The target is a zf-TFIIB domain-containing protein from Marinobacter.

Target sequence: MNCTSCKQGKLIPNFLEPQLRSHACNHCGGDWLLVEDYVAWKENNPEFTVAEHADFEIEDTQHALLCPATGAIMHKYHIANDSDHKLDYSPRVGGIWMDKGEWTYLKLANLAGSLNRIFTDQWQQAIRTQSARETFEDIYQERFGEDDYRKARDVREWLRNNANRADLRAYILAEDPYSAVR

Starting minibinder sequence: SNRMRRIIRAILQYLDRRANRLWVRILYLDREIDRYRGTDPRRYRAAQAERARVRREFARASRLYMFFEALLQ

The two are predicted to dock like this:
């Protein structure tokens, strides 16, 4: 089976972990992992923890990749909000393509046990929502300045958790809260 | 409390195992859909309907996992 990423190597048998079979490209170092092999591994490793140390080099494929088994275009899934790295998924075979270093990244981020969740609409939507939130945070920090934004954010959080929040909001926003007219 | 956290972790482990098994079930059903496309319309439709049901259960298990995981934070 030819490597879908570099198109120069062959996918040869590999183990990402003890009992976790994959096929690695002998040229670029990417891995082809079948969901069935991952799920079998998870049955024997319900709580997998991070390796203490590993040489860490991440590559990122920017273009669409074809499933090495079917030739169909694979679907890219974001791993996390703070990373541009994506996993490529082939739904017809249940295959996952990982570029060199992405399995190590998943382990260090404590996400190696979370693949069934990463490939959900809810996970992907949460990433998009967090990215939008960070964009607005940047806009507010630029508009208000860091100190005023921080104060406003803290007041907002305090009000959300306060039983008197309606009255407190009315007091804060009133033109003259000490007038009988209100 | 230590007991509540143990119960939540047991729920998470159950939901993770369930989600993984449903995930494999979806892949099996995708193969059945391909097998019957154009050759057995009754089995093709049945496989599609079952896949839709299993996919909803998979999404629910994943959503519940994320909910209970947030309780440990």

Every structure and binding outcome here comes from prediction, not measurement.

What happens when the binder takes Arg17Asp and Met66His? Arg17, on its first helix, forms a salt bridge with target Glu43, while Met66, on its second, rests against target Arg117, Gln122 and Trp123. The variant greatly underperforms in silico, so the starting design remains the template, the one on which changes are made. No reliable pose emerges, and either the charge reversal or lost methionine packing could be responsible.

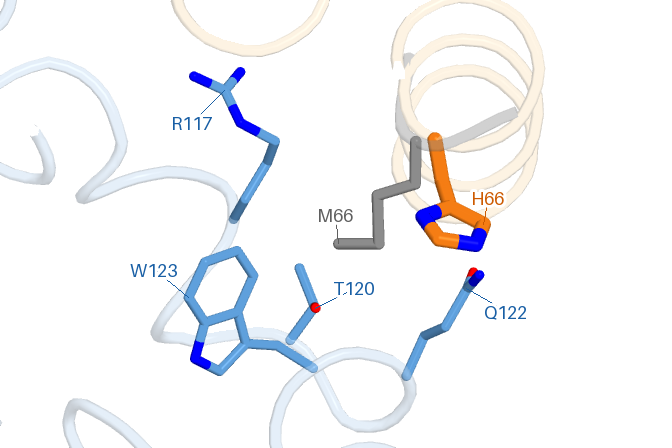
Met66His overlaid on the template's pose, with the old side chain gray, the new one orange and target Arg117, Gln122 and Trp123 blue. In every panel, a dashed line is a polar contact in that particular model; some don't hold up in repeat predictions, and the text doesn't count them.

How do Asp34Pro and Phe58Trp fare? Binder Asp34 pairs with target Arg92, and Phe58, on the second helix, lies against target Asn116 and Thr120. Predicted binding is about the same, and the template stays. Pro34 makes no lasting contact, while Trp58 hydrogen-bonds to the target's Asn116 backbone and meets Phe119 and Thr120. The salt bridge at position 34 may be dispensable, or its loss offset.

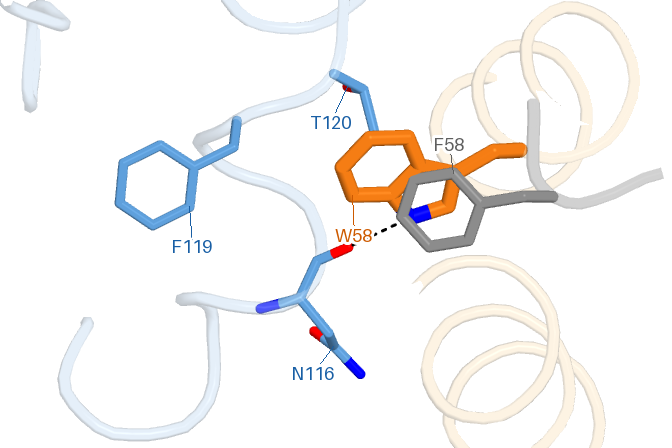
Phe58Trp beside target Asn116, Phe119 and Thr120.

What about Ala19Ser with Trp23Leu? Binder Ala19 only grazes target Asn116, whereas Trp23 sits among target Val35, Tyr38, Tyr89, Leu115, Asn116 and Phe119 and hydrogen-bonds to Tyr89. The pair is predicted to impair binding severely. The binder cannot be placed with confidence, plausibly because leucine is a poor substitute for a flat aromatic ring in this pocket.

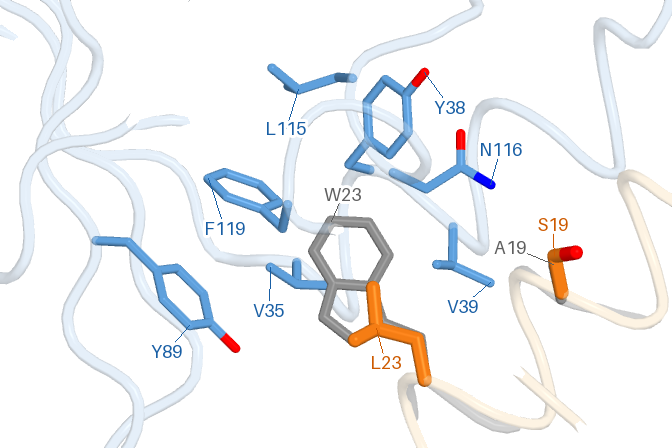
Trp23Leu and Ala19Ser with target Val35, Tyr89, Asn116 and Phe119.

Where do Asp16Ser and Arg63Lys lead? Binder Asp16 bridges target Lys42 and Arg117 and hydrogen-bonds to Asn116; binder Arg63 leans on target Gln122. The modelled interaction gets much weaker, with no dependable pose. Since lysine preserves the charge at position 63, removing the acid between two basic residues is the likelier cause.

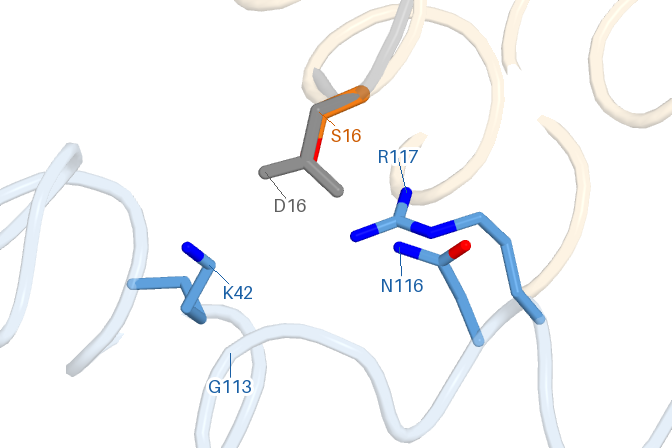
Asp16Ser overlaid on the template's pose, near target Lys42, Asn116 and Arg117.

And if Asp16Ser comes with Asp34Val? These replace the acids that pair with target Lys42 and Arg117, and with target Arg92, respectively. This variant also underperforms badly in silico and has no trustworthy pose. Position 34 has already accepted proline, so suspicion falls on Asp16Ser, although it is not tested alone.

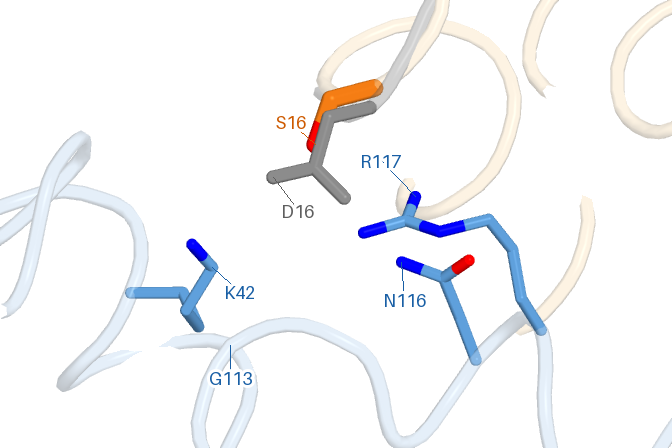
Asp16Ser superimposed on the template's pose, with target Lys42, Gly113, Asn116 and Arg117.

What do Asp16Asn and Trp23Leu do together? The binder's aspartate links target Lys42, Asn116 and Arg117, and its tryptophan fills the pocket by target Tyr89. Predicted binding is greatly impaired, and the binder's placement is uncertain. Asparagine keeps aspartate's shape without its charge, but Trp23Leu could explain the drop by itself.

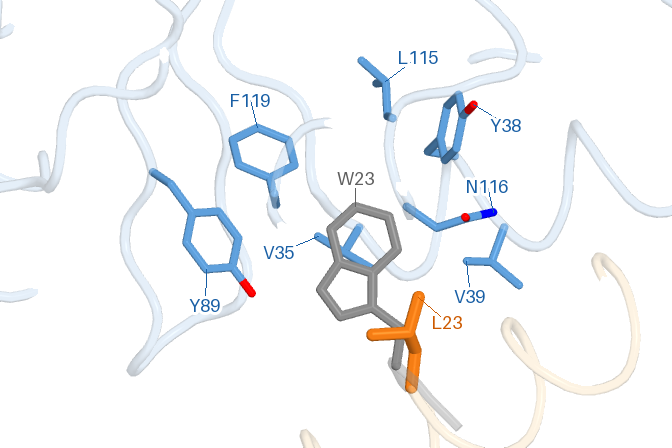
Trp23Leu overlaid on the template's pose, among target Val35, Tyr38, Tyr89 and Phe119.

How does the design respond to Leu27Phe and Ala59Asn? Binder Leu27 touches target Val35 and Gly94, while Ala59 has no regular partner. The variant outperforms the template in silico and replaces it, carrying both changes forward. Phe27 keeps the old contacts and adds target Pro91 and Val93, Asn59 brushes target Thr120, and binder Tyr28 gains a hydrogen bond to target Glu36. Broader nonpolar coverage of the target loop may help, though neither change is isolated.

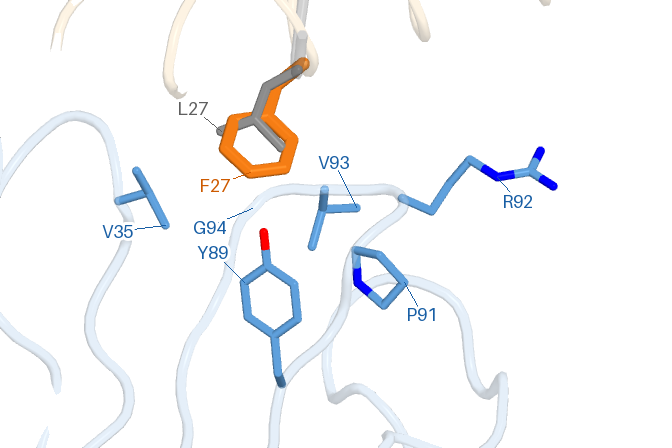
Leu27Phe beside target Val35, Pro91, Val93 and Gly94.

What follows from Trp23Met and Ser62Gln? Binder Trp23 occupies the aromatic-lined pocket, and Ser62 skims target Asn116, Arg117 and Thr120. The modelled interaction gets far weaker. Gln62 settles against target Arg117 and Thr120, but Met23 misses target Tyr89 and Leu115, and both salt bridges to target Glu43 disappear. A flexible chain probably fits the pocket less well than a ring.

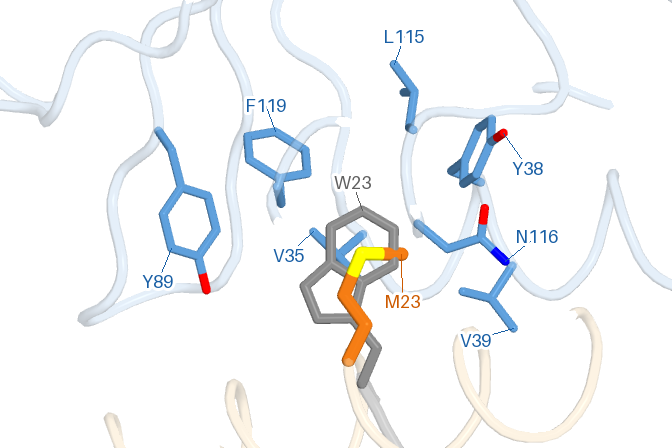
Trp23Met among target Val35, Tyr38, Tyr89, Leu115 and Phe119.

What comes of Asp16Glu with Phe27Glu? Binder Asp16 pairs with target Lys42 and Arg117, and Phe27 covers target Val35, Pro91, Val93 and Gly94. The changes are predicted to impair binding sharply, leaving no reliable pose. Placing a charge on a nonpolar patch is probably costly, and the longer acid at position 16 may also fit poorly.

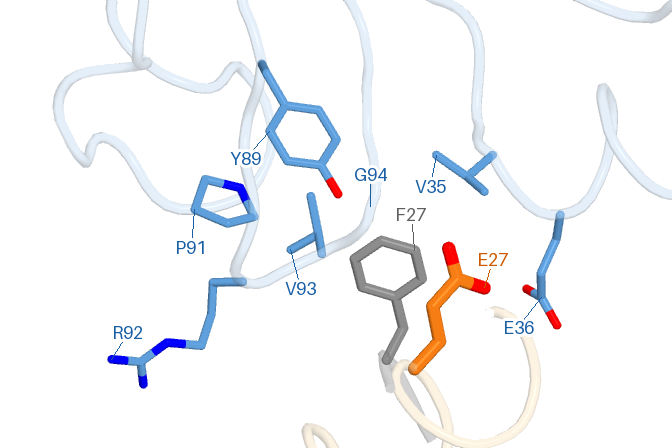
Phe27Glu overlaid on the template's pose, near target Val35, Pro91 and Val93.

How do Ala19Arg and Val24Leu play out? Binder Ala19 lightly touches target Asn116, and Val24 rests on target Glu36 and Val39. In silico, the variant underperforms by a wide margin. Arg19 hydrogen-bonds to target Asn116 but lies near the positive Arg117, and Leu24 adds target Val35. Binder Asp16 loses its bridge to Arg117, and Trp23 loses target Tyr89, suggesting that repulsion or extra bulk disturbs neighboring contacts.

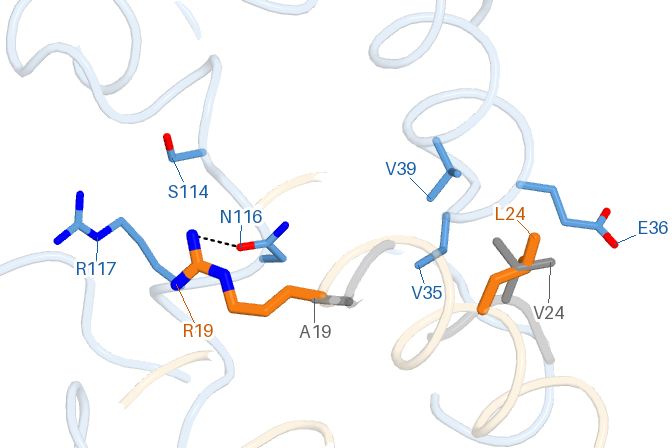
Val24Leu and Ala19Arg with target Val35, Glu36, Val39, Asn116 and Arg117.

What is the effect of Trp23Ile and Tyr65Glu? Binder Trp23 sits in the pocket by target Tyr89, and Tyr65 lies along target Arg117. The modelled interaction weakens greatly, and no pose is convincing. Glutamate could in principle pair with arginine, but losing aromatic packing at either site may outweigh that.

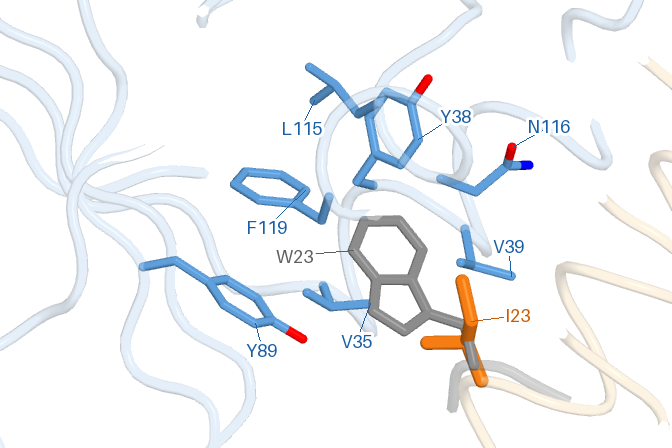
Trp23Ile overlaid on the template's pose, among target Tyr38, Tyr89 and Phe119.

What does a round with Phe27Ser and Phe58Tyr bring? Binder Phe27 spans target Val35 and the Pro91 loop, while Phe58 meets target Asn116 and Thr120. Binding is predicted to be heavily impaired. Tyr58 hydrogen-bonds to the target's Asn116 backbone, but Ser27 hardly reaches its neighbors, and binder Tyr28 lets go of target Glu36. Because position 58 earlier accepts tryptophan, lost nonpolar contact at 27 seems the better explanation.

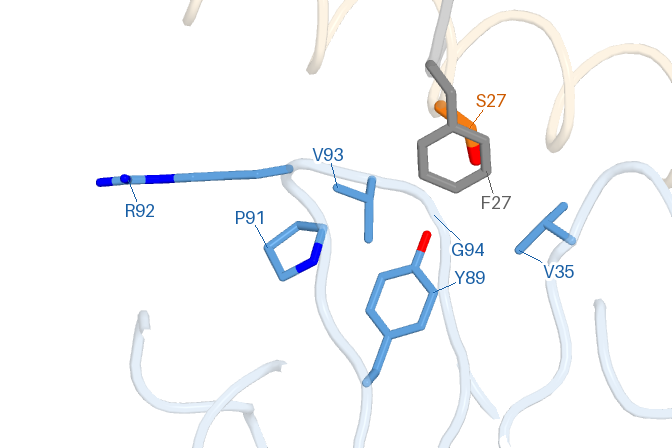
Phe27Ser beside target Val35, Tyr89, Pro91 and Gly94.

How do Asp16Asn and Trp23Leu behave on the template carrying Phe27? Binder Asp16 still bridges target Lys42 and Arg117, and Trp23 still bonds to target Tyr89. The pair again underperforms greatly in silico. Asn16 hydrogen-bonds to target Asn116 and the Gly113 backbone but cannot form salt bridges, while Leu23 retains only target Val35, Asn116 and Phe119. Both losses may contribute.

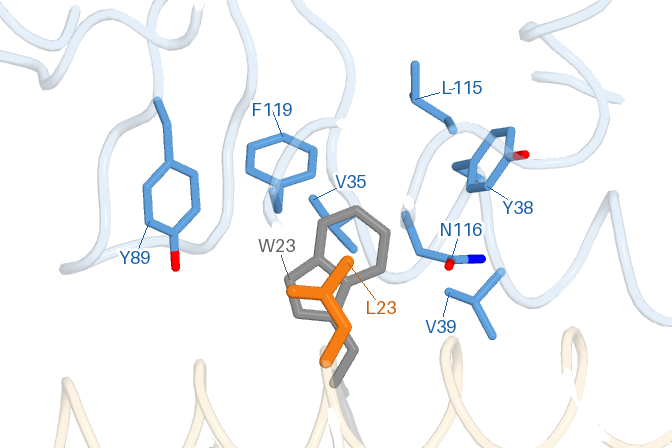
Trp23Leu with target Val35, Tyr38, Tyr89, Asn116 and Phe119.

What if the changes are Asp34Glu and Phe58Asp? Binder Asp34 pairs with target Arg92, and Phe58 covers target Asn116 and Thr120. The modelled interaction becomes much weaker, with no dependable pose to inspect. The first change conserves charge, so trading a ring for a small acid at 58 is the likelier problem.

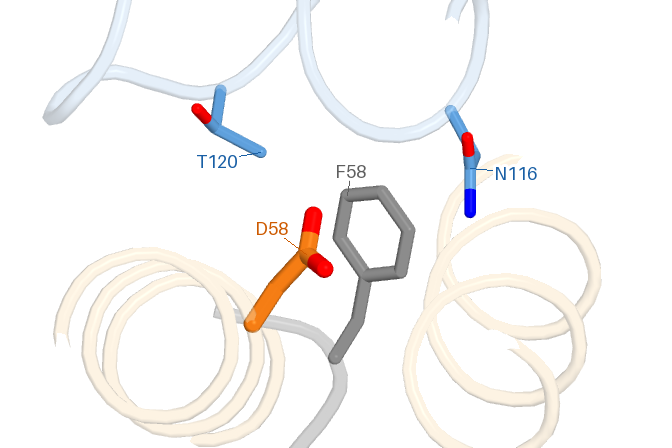
Phe58Asp beside target Asn116 and Thr120.

Where do Gln13Asn and Ala19Leu take the design? The old residues make only glancing contact, with target Pro46 and Asn116 respectively. The variant is predicted to impair binding markedly. Asn13 has no stable partner, Leu19 presses on target Asn116 and Arg117, and binder Arg17 and Arg21 lose their bridges to target Glu43. Bulk at 19 may shift the helix, though the contacts do not clearly explain so large a drop.

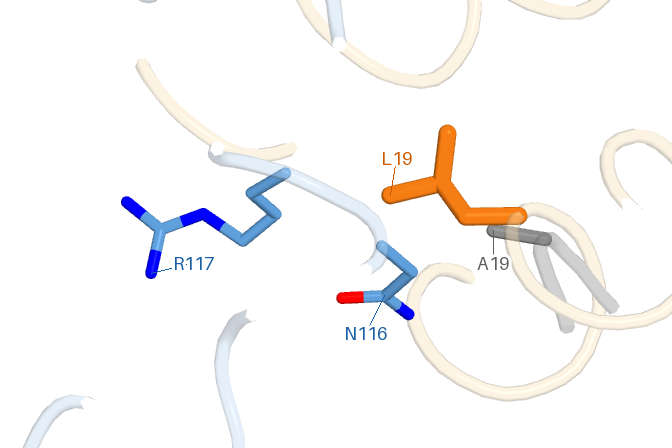
Ala19Leu beside target Asn116 and Arg117.

What happens with Asn20Asp and Asp30Glu? Binder Asn20 touches target Val39 and hydrogen-bonds to Asn116, while Asp30 just reaches target Pro91 and Arg92. The modelled interaction gets stronger, and both changes enter the template. Asp20 keeps the Val39 contact and the hydrogen bond and adds a salt bridge to target Lys42; Glu30 lies against target Arg92. Better charge matching is a plausible reason, with the credit unresolved. The gain comes despite losing the bridge from binder Arg17 to target Glu43.

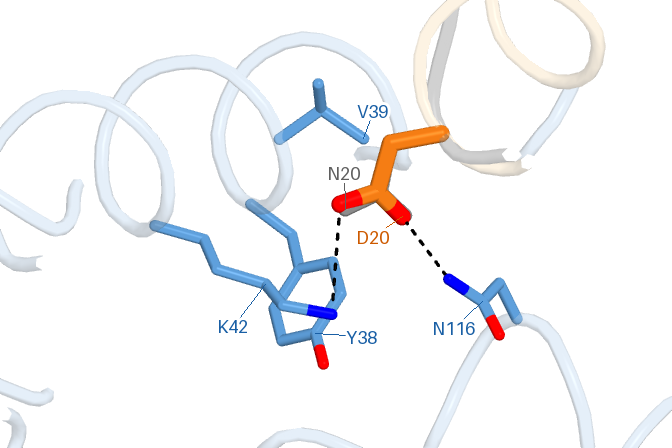
Asn20Asp with target Tyr38, Val39, Lys42 and Asn116.

How do Trp23Phe and Phe27Val compare with this template? Binder Trp23 fills its pocket and bonds to target Tyr89, and Phe27 now touches target Val35, Tyr89, Pro91, Val93 and Gly94. Predicted binding is essentially unchanged, and neither change is kept. Phe23 contacts target Val35, Tyr89, Asn116 and Phe119 without the hydrogen bond, and Val27 retains target Val35 and Gly94. Aromatic character at 23 and nonpolar character at 27 may therefore matter more than exact size.

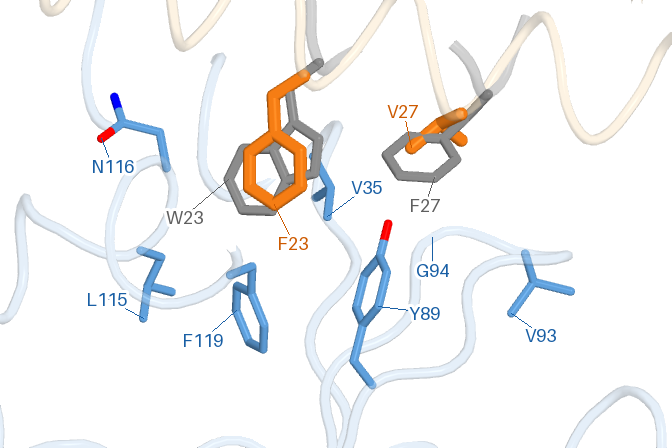
Trp23Phe and Phe27Val with target Val35, Tyr89, Gly94, Asn116 and Phe119.

The best design carries Asn20Asp, Leu27Phe, Asp30Glu and Ala59Asn, and it far outperforms the starting design in silico.

Final sequence: SNRMRRIIRAILQYLDRRADRLWVRIFYLEREIDRYRGTDPRRYRAAQAERARVRREFNRASRLYMFFEALLQ

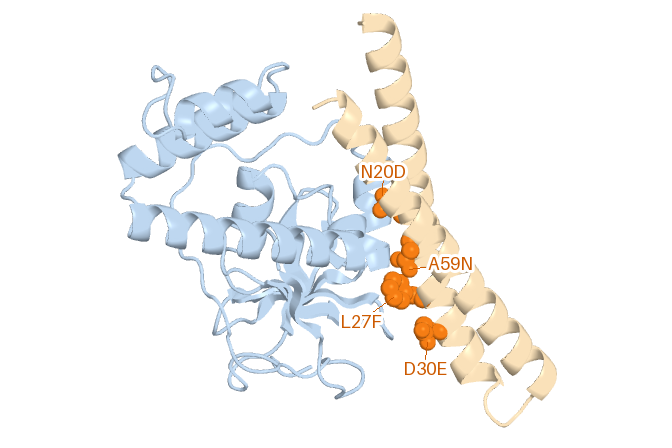
The whole final complex, with the target pale blue, the binder pale orange and side chains that differ from the start as orange spheres.

The predictions favor a binder whose first helix offers a nonpolar center flanked by acids, though paired changes make each preference an inference. Position 23 suits an aromatic ring, tryptophan or apparently phenylalanine, in the pocket by target Tyr89 and Phe119. Position 27 suits a hydrophobic side chain against target Val35 and Gly94. Aspartates at 16 and 20 complement the target's Lys42, Asn116 and Arg117, while binder Glu30 and the more replaceable Asp34 face target Arg92. On the second helix, the predictions favor an aromatic residue at 58, and the best design retains Tyr65 and Met66 against target Arg117.

They disfavor aliphatic residues at binder position 23, polar or charged ones at 27, a neutral residue at 16 and an acid at 58. They also favor keeping Ala19 and Val24 small, since variants with larger side chains there gain local contacts yet are predicted to bind much more weakly.